Designing a nanobody against CutA

The target is the divalent-cation tolerance protein CutA from a Saprospirales bacterium: MGFVVFYITHPNEEQAQNIASSLIEKRYVACANIYPVGSEYHWNGKVEKDAEWVSLCKTSYDNIERVESLVKSIHVYETPCITHWKAAANVEYEKWILKNVLR

The starting nanobody, numbered sequentially along its chain, is: QVQLVESGGGSVQAGGSLRLSCAASGSTSSIFAMAWFRQAPGKGREGVAVIVRGTYYADAVKGRFTISQDNAKNTLYLQMNSLKPEDTAMYYCAATTEKFRFGPPFKEKDYDYWGQGTQVTVSS

In silico complex, binder last:
């Protein structure tokens, strides 16, 4: 059984909320958890440190390409982080996720 | 080819308000994002507010500053309320025609076009 978790980073809360709302409205994801993170990364020969925001979204396997496609089309980053992995949860929660997304 | 001209700077007492304007001309339809930066004496240029499919603010100005734009007039605005002496700086308008590669859009290197700046001085 199982479901898919997406980990998507954004430059601020507003962008995280807007993309999550678009995904939920289209039923590409069932829900999103939105929270701030600290980020460190290499850029132009230096280590940069910034604040970013995560949307952690839960969906079905059938929606992976839909999520990736929508996020790429509206994300402000040229190379956004759109990471996903397979997950399991209590059966009732898995059923709730699958009931609230497109097939 | 984008040209940016700031206006609206000046002197104001702490607690006061100012509204900055930035007129954009040239190839304005190709602009992807616009921003306000500021530079205090002896410091680097720092991002203040950005507009790109949404708005972004530096922590130091959240709740006090509002970025907006009038697409019909190709004009960017920065409404600055509850001004403090530490807001004293030269304020710059900036624009880019490219998506940000990675990271928050507050980096000076993300912007290709710059105005000459307008001075804001906040006295005690």
């Amino acid at each position: 059984m199982g479901f898919v978790v997406f980990y998507i980073t954004h430059p601020n809360e507003e962008q995280a909320q807007n993309i999550a709302s678009s995904l939920i409205e289209k039923r590409y994801v069932a829900c999103a958890n939105i929270y701030p993170v600290g980020s460190e990364y290499h850029w132009n020969g230096k280590v940069e440190k910034d604040a970013e925001w995560v949307s952690l979204c839960k969906t079905s396997y059938d929606n992976i390409e839909r999520v990736e496609s929508l996020v790429k089309s509206i994300h402000v980053y040229e190379t956004p982080c759109i990471t996903h992995w397979k997950a399991a949860a209590n059966v009732e929660y898995e059923k709730w996720i699958l009931k609230n997304v497109l097939r | 080819q984008v040209q940016l001209v700031e206006s609206g700077g000046g002197s104001v007492q702490a607690g006061g308000s100012l509204r900055l304007s930035c007129a954009a001309s040239g190839s304005t339809s190709s602009i992807f994002a616009m921003a306000w930066f500021r530079q205090a004496p002896g410091k680097g240029r720092e991002g203040v507010a950005v507009i790109v499919r949404g708005t972004y603010y530096a922590d130091a100005v959240k709740g006090r500053f509002t970025i907006s734009q009038d697409n019909a007039k190709n004009t960017l605005y920065l409404q600055m309320n509850s001004l403090k002496p530490e807001d004293t700086a030269m304020y710059y308008c900036a624009a880019t025609t490219e998506k940000f590669r990675f990271g928050p859009p507050f980096k000076e290197k993300d912007y290709d076009y710059w105005g000459q700046g307008t001075q804001v001085t906040v006295s005690s």

All structures and changes in binding described here are computed predictions, not laboratory measurements.

The first mutant, p.Arg53Gln/p.Gly54Ser/p.Ala58Thr, is a poorer predicted binder than the starting nanobody, which remains the template for further changes. It removes a positive charge from the nanobody's CDR2 loop and adds small hydroxyl side chains. Neither design has a reliable modelled position on CutA, so there are no contacts to explain the difference.

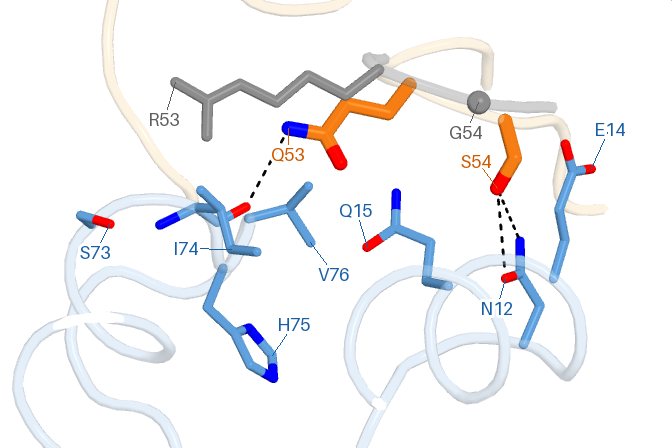
p.Arg53Gln/p.Gly54Ser near target Gln15 and Ile74, with old side chains in gray, new ones in orange and target residues in blue. The close-ups each come from a single predicted structure, whose polar contacts are dashed; the text counts only contacts that most of the models share.

With p.Phe32Ile/p.Arg53Pro/p.Thr55Ile, the result is also a poorer predicted binder. CDR1 loses an aromatic ring, while CDR2 becomes stiffer and more hydrophobic. The docking stays uncertain, and the changes are dropped.

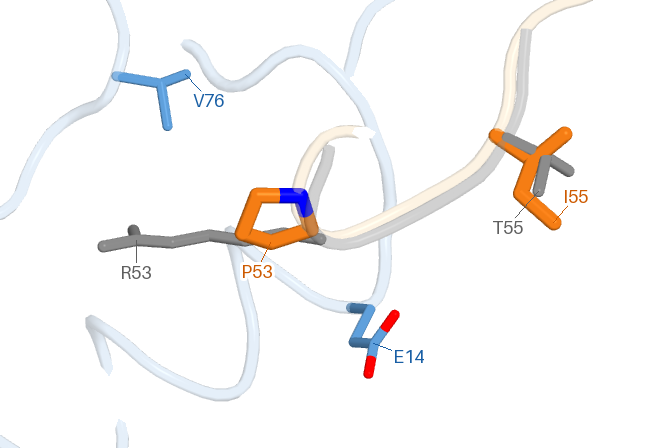
p.Arg53Pro/p.Thr55Ile with target Glu14 and Val76, the old binder superimposed on the new pose.

The mutant p.Gly54Met/p.Arg101Gly/p.Gly103Ala is a poorer predicted binder. It gives side chains to glycines in CDR2 and CDR3 and strips one from CDR3 position 101. This shifts where the loops can flex, but no dependable interface emerges.

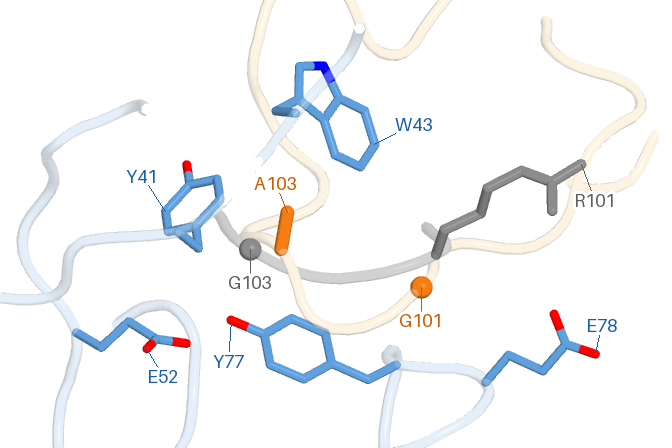
p.Arg101Gly/p.Gly103Ala near target Tyr41, Trp43 and Glu78.

Next, p.Gly54Lys/p.Tyr56Trp/p.Pro104Met gives a poorer predicted binder. Extra charge and a larger ring in CDR2, together with one proline fewer in CDR3, leave the nanobody's placement unresolved.

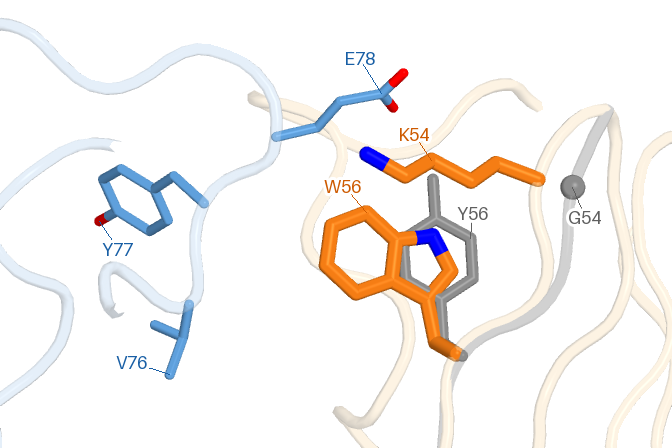
p.Gly54Lys/p.Tyr56Trp with target Val76, Tyr77 and Glu78, the old binder superimposed on the new pose.

Combining p.Phe32Ile/p.Lys99Arg/p.Arg101Asn makes a poorer predicted binder. Alongside the smaller CDR1 residue, CDR3 keeps a positive charge at 99 and loses one at 101. Without a trustworthy complex, the cause is unclear.

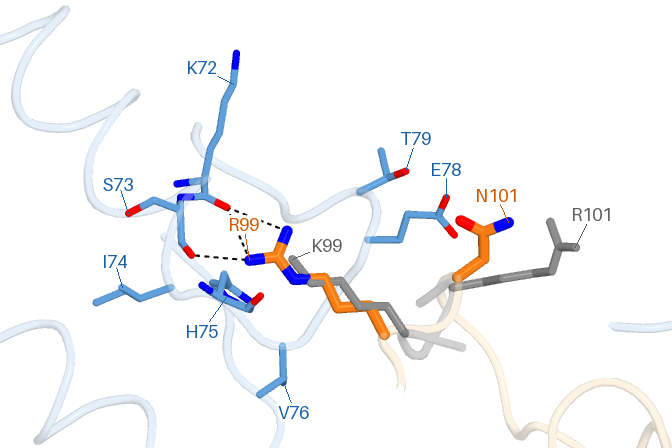
p.Lys99Arg/p.Arg101Asn near target Lys72, His75, Val76 and Glu78.

The set p.Tyr56Asp/p.Gly103Ser/p.Pro104Glu is a poorer predicted binder. It puts an acidic side chain into each of CDR2 and CDR3 and restricts the backbone at 103, again with no clear binding site.

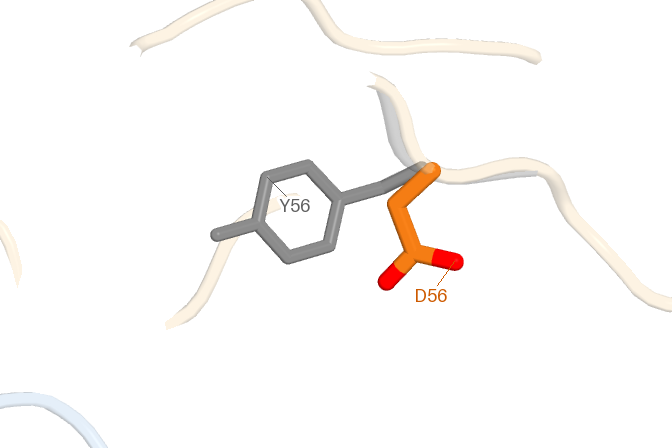
p.Tyr56Asp, the old binder superimposed on the new pose, with no target residue near enough to draw.

For p.Arg101Tyr/p.Phe102Gly/p.Pro104Glu, the outcome is a poorer predicted binder. These changes move CDR3's aromatic ring back one position and make the loop more flexible and less positive. How it would meet CutA remains uncertain.

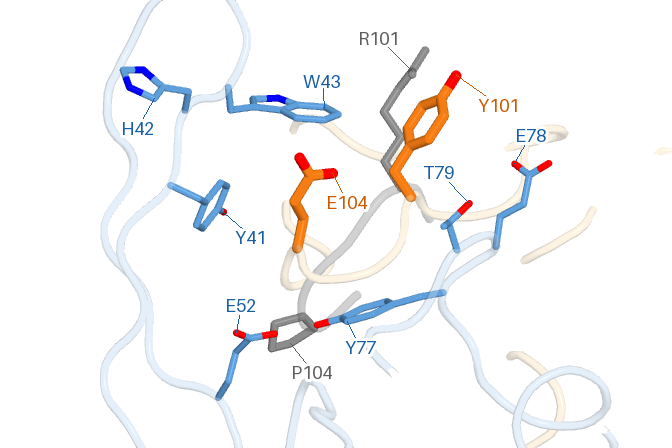
p.Arg101Tyr/p.Pro104Glu with target Tyr41, Trp43 and Glu78, the old binder superimposed on the new pose.

The mutant p.Tyr56Phe/p.Gly103Leu/p.Pro104Arg/p.Lys107Arg is likewise a poorer predicted binder. CDR2 loses a hydroxyl and CDR3 gains bulk and positive charge, without settling into a credible complex.

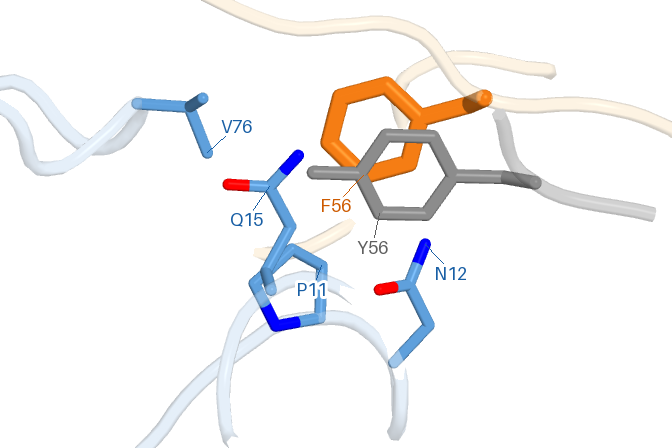
p.Tyr56Phe near target Pro11, Asn12, Gln15 and Val76.

Introducing p.Arg53Lys/p.Arg101His/p.Pro104Val/p.Lys107Leu yields a poorer predicted binder. The CDR2 change is conservative, while CDR3 becomes less charged and more hydrophobic. There are still no reliable contacts to read, and the starting nanobody stays the template.

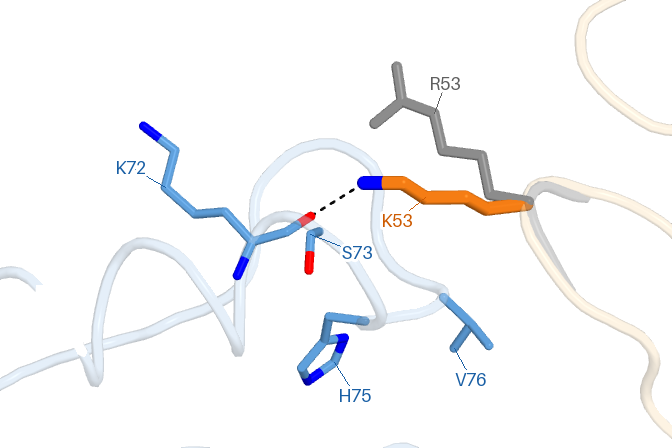
p.Arg53Lys with target Lys72, Ser73, His75 and Val76, the old binder superimposed on the new pose.

The mutant p.Phe102Arg/p.Pro104Asp/p.Pro105Ile/p.Lys109Arg is a better predicted binder and becomes the template. With these CDR3 changes, the nanobody takes up a well-defined position on CutA. Its Arg102 lies against target Tyr41 and Tyr77 and forms a salt bridge with target Glu52. Its Arg109 hydrogen bonds to target Tyr41, rests on Trp43 and pairs with Glu48. Nanobody Ile105 sits against target Pro11, while nanobody Asp104 only grazes target Pro11 and Asp50.

This face of CutA mixes aromatic rings with acidic side chains, largely on β-strands. Arginine plausibly suits it because its flat, positive tip can both lie against a ring and pair with a carboxylate. Removing consecutive prolines may also let the loop reshape. The changes arrive together, so none can be credited alone.

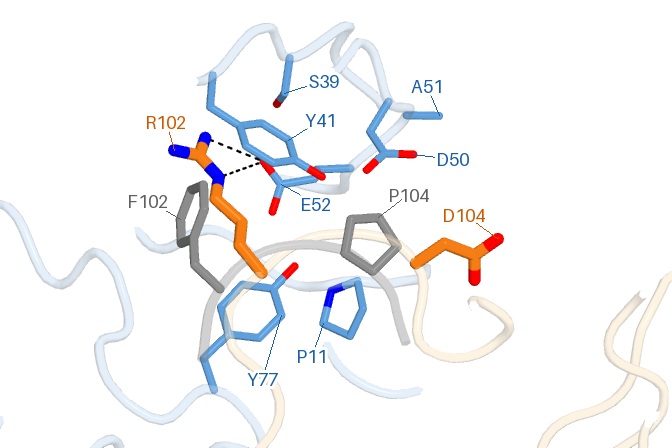
p.Phe102Arg/p.Pro104Asp among target Pro11, Tyr41, Asp50, Glu52 and Tyr77.

On this template, p.Arg53Ala/p.Tyr56Lys/p.Arg109Lys is a poorer predicted binder, and the defined docking is lost. In the template, nanobody Arg53 leans on target Ile74, and nanobody Tyr56 lies along a target helix, touching Glu14 and Gln15 and hydrogen bonding to Asn18. Alanine has little reach, and lysine lacks tyrosine's broad ring. At 109, lysine keeps the charge but not the flat group that may help arginine engage target Tyr41, Trp43 and Glu48 together. Any of these losses could matter.

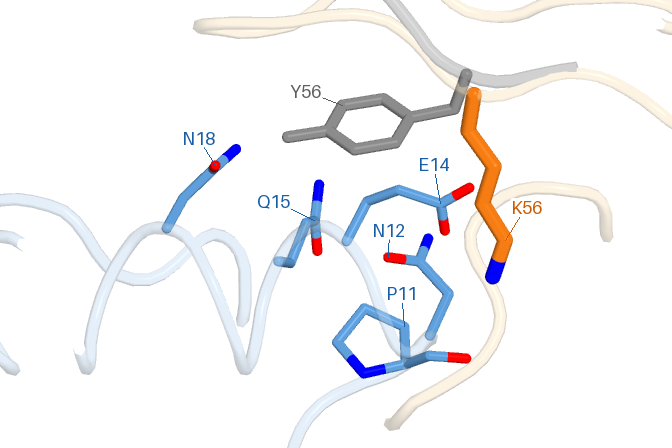
p.Tyr56Lys with target Glu14, Gln15 and Asn18, the mutant superimposed on the template's pose.

The changes p.Arg53Gln/p.Phe100Leu/p.Ile105Pro produce a poorer predicted binder with no reliable placement. The template's Phe100, in CDR3, covers target Val76 and makes backbone-to-backbone hydrogen bonds with target Val76 and Glu78. Leucine could make the same bonds, but its smaller side chain may support them less well. The mutant also replaces the arginine that touches target Ile74, and returns a rigid proline to the position facing target Pro11, which may distort the loop.

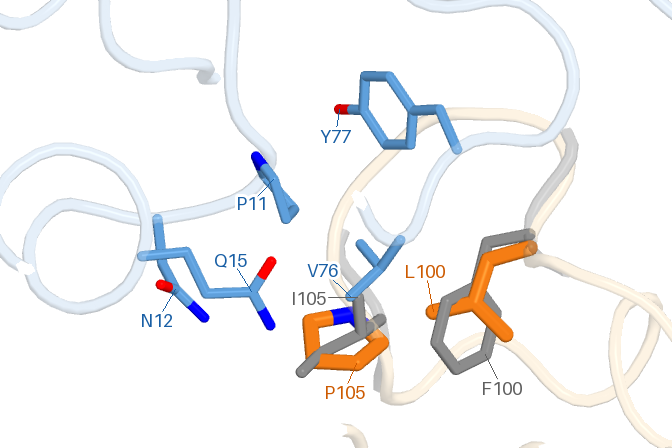
p.Phe100Leu/p.Ile105Pro near target Pro11, Val76 and Tyr77.

With p.Tyr56Lys/p.Phe100Met/p.Ile105Val, the nanobody is a poorer predicted binder, and its position again becomes uncertain. It gives up the rings that meet the target's Glu14 helix and Val76, and shortens the side chain against target Pro11. Together with the previous mutants, this suggests that the aromatic residues at nanobody positions 56 and 100 are useful, although neither is changed alone. The template is retained.

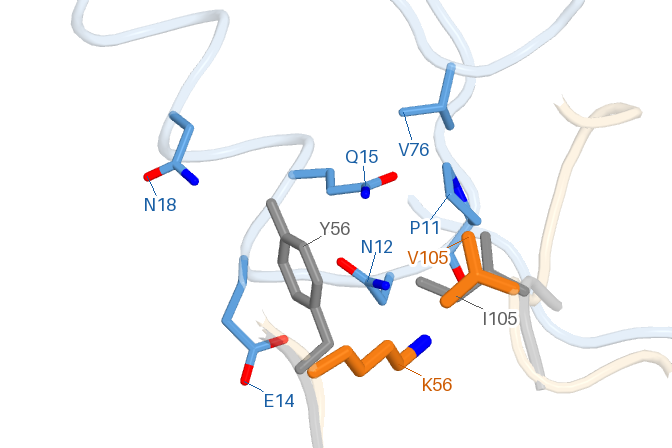
p.Tyr56Lys/p.Ile105Val with target Pro11, Glu14, Gln15 and Asn18, the mutant superimposed on the template's pose.

The CDR3 mutant p.Arg101Lys/p.Phe106Thr/p.Asp110Gln is a better predicted binder and takes over as the template. Like the arginine before it, nanobody Lys101 rests on target Trp43, but it also forms a salt bridge with target Glu78. Both residues are positive, so the difference may lie in how the slimmer lysine places its charge. Nanobody positions 106 and 110 have no persistent target contact before or after, though removing an acid could help near this acidic surface.

Other contacts shift too. Nanobody Arg53 gains a hydrogen bond to the backbone of target Ser73, and the backbone of nanobody Asp104 gains one to target Asp50, while nanobody Lys107 loses its salt bridge to Asp50. The gain may therefore reflect a wider adjustment of the loops.

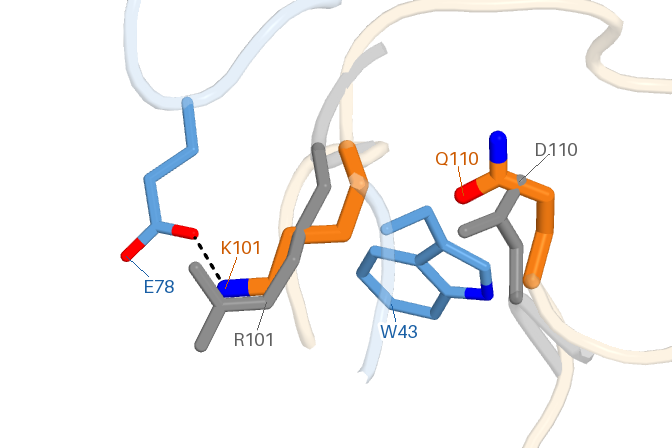
p.Arg101Lys/p.Asp110Gln with target Trp43 and Glu78.

Applying p.Tyr56His/p.Gly103Ser/p.Asp104Gln/p.Ile105Leu gives a much poorer predicted binder, with no dependable docking. In the template, nanobody Tyr56 now touches target Asn12 and nanobody Ile105 meets target Pro11, while the backbones of nanobody Gly103 and Asp104 hydrogen bond to target Tyr77 and Asp50, respectively. Backbone bonds depend on loop shape, and changing consecutive residues, one of them a glycine, may disturb that shape. The smaller ring at 56 could also contribute. These changes are discarded.

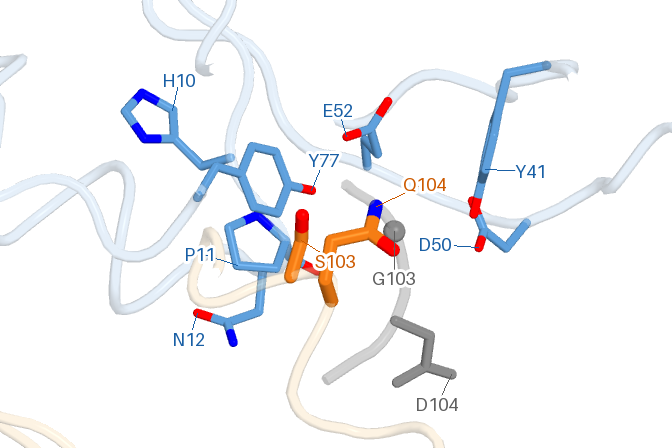
p.Gly103Ser/p.Asp104Gln with target Pro11, Asp50 and Tyr77, the mutant superimposed on the template's pose.

The mutant p.Arg102Met/p.Ile105Gln/p.Arg109His is a much poorer predicted binder, although it stays docked. Nanobody Met102 keeps the backbone hydrogen bond to target Tyr41 and the packing against Tyr41 and Tyr77, but cannot form the salt bridge to Glu52. Nanobody His109 still touches target Trp43, yet loses arginine's hydrogen bond to Tyr41 and its salt bridges to Glu48 and Asp50. Nanobody Gln105 stays on target Pro11 and even adds a hydrogen bond to Gln15. Since much of the packing survives, the lost charge pairs are the likeliest cause, and the template keeps its arginines.

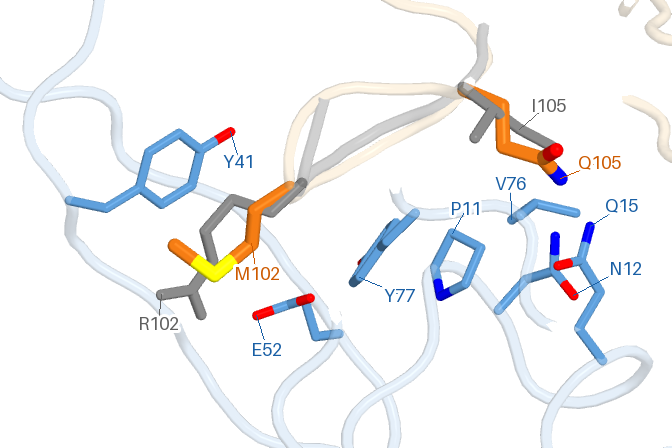
p.Arg102Met/p.Ile105Gln near target Pro11, Gln15, Tyr41, Glu52 and Tyr77.

In CDR2, p.Arg53Asn/p.Gly54Val/p.Thr55Pro makes a much better predicted binder, which becomes the template. The old Arg53 touches target Ile74 and hydrogen bonds to the backbones of Ser73 and Ile74, while nanobody Gly54 and Thr55 make no lasting contact. Now nanobody Asn53 hydrogen bonds to target Gln15, nanobody Val54 nestles against target Glu14 and Asn18, and nanobody Pro55 brushes Glu14.

These residues thus shift their contacts to the target helix carrying Gln15. A short amide is a natural partner for glutamine, valine supplies surface that glycine lacks, and proline may steady the loop. Earlier replacements of Arg53 all come in poorer predicted binders, so the benefit probably depends on this combination and its template, rather than on simply removing arginine.

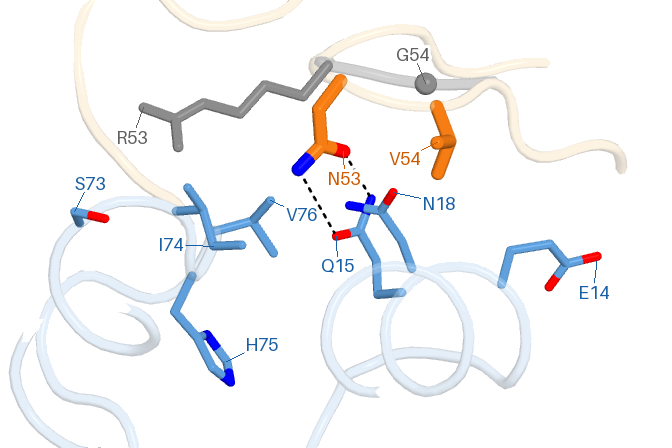
p.Arg53Asn/p.Gly54Val with target Glu14, Gln15, Asn18, Ser73 and Ile74.

The mutant p.Asn53Asp/p.Gly103Asn/p.Ile105Leu is a much poorer predicted binder and is not carried forward. Nanobody Asp53 loses the hydrogen bond to target Gln15, perhaps because its side chain cannot donate one and brings negative charge near target Glu14. Nanobody Leu105 still meets target Pro11. Nanobody Asn103 touches target Pro11 and Asp50 and bonds to the backbone of Ala51, but glycine's backbone bond to target Tyr77 is gone. Nanobody Arg102 and Arg109 also lose their hydrogen bonds to target Tyr41, and Arg102 comes off Tyr77. A side chain at 103 may be pushing CDR3 out of place, which would fit the poorer predictions for every mutant that replaces this glycine.

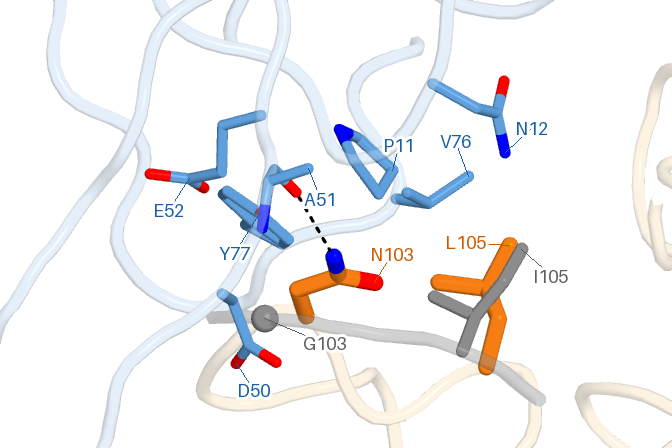
p.Gly103Asn/p.Ile105Leu near target Pro11, Asp50, Ala51 and Tyr77.

The best design overall therefore combines p.Phe102Arg/p.Pro104Asp/p.Pro105Ile/p.Lys109Arg, p.Arg101Lys/p.Phe106Thr/p.Asp110Gln and p.Arg53Asn/p.Gly54Val/p.Thr55Pro. It is a much better predicted binder than the starting nanobody, with a confidently modelled interface.

Its sequence is: QVQLVESGGGSVQAGGSLRLSCAASGSTSSIFAMAWFRQAPGKGREGVAVIVNVPYYADAVKGRFTISQDNAKNTLYLQMNSLKPEDTAMYYCAATTEKFKRGDITKERQYDYWGQGTQVTVSS

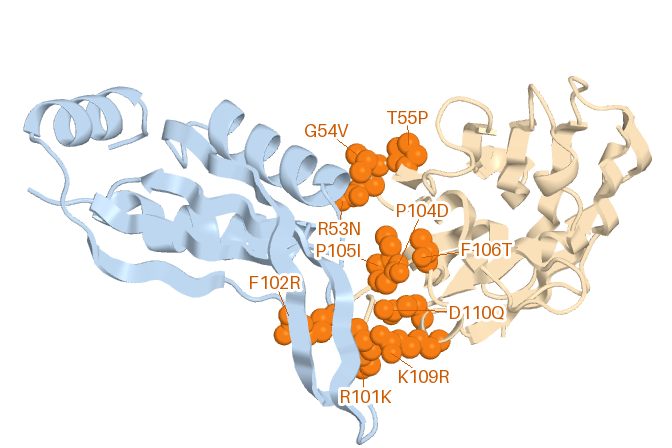
The final complex, with CutA in pale blue, the nanobody in pale orange and side chains that differ from the start as orange spheres.

Against CutA, the predictions favor a CDR3 that brings long, positive side chains to the aromatic and acidic patch. Nanobody Arg102 serves target Tyr41, Tyr77 and Glu52, nanobody Arg109 serves target Tyr41, Trp43 and Glu48, and nanobody Lys101 spans target Trp43 and Glu78. The loop's shape appears to matter too, with glycine at 103 and Phe100 making backbone bonds to the target's Val76 to Glu78 loop, and Lys99 bonding to the backbones of target Lys72 and His75. Hydrophobic nanobody residues Phe32, Val52 and Phe100 gather around target Val76, and Ile105 covers target Pro11.

For the target's Glu14 helix and adjoining Asn12, the predictions favor a neutral amide at nanobody position 53, a compact hydrophobic residue at 54 followed by proline, and tyrosine at 56, with framework Lys62 pairing with target Glu14. They disfavor neutralizing nanobody positions 102 and 109, adding a side chain at 103, putting an acid at 53, and giving up the rings at 56 and 100. Because every mutant carries several changes, each of these preferences is an inference from combinations.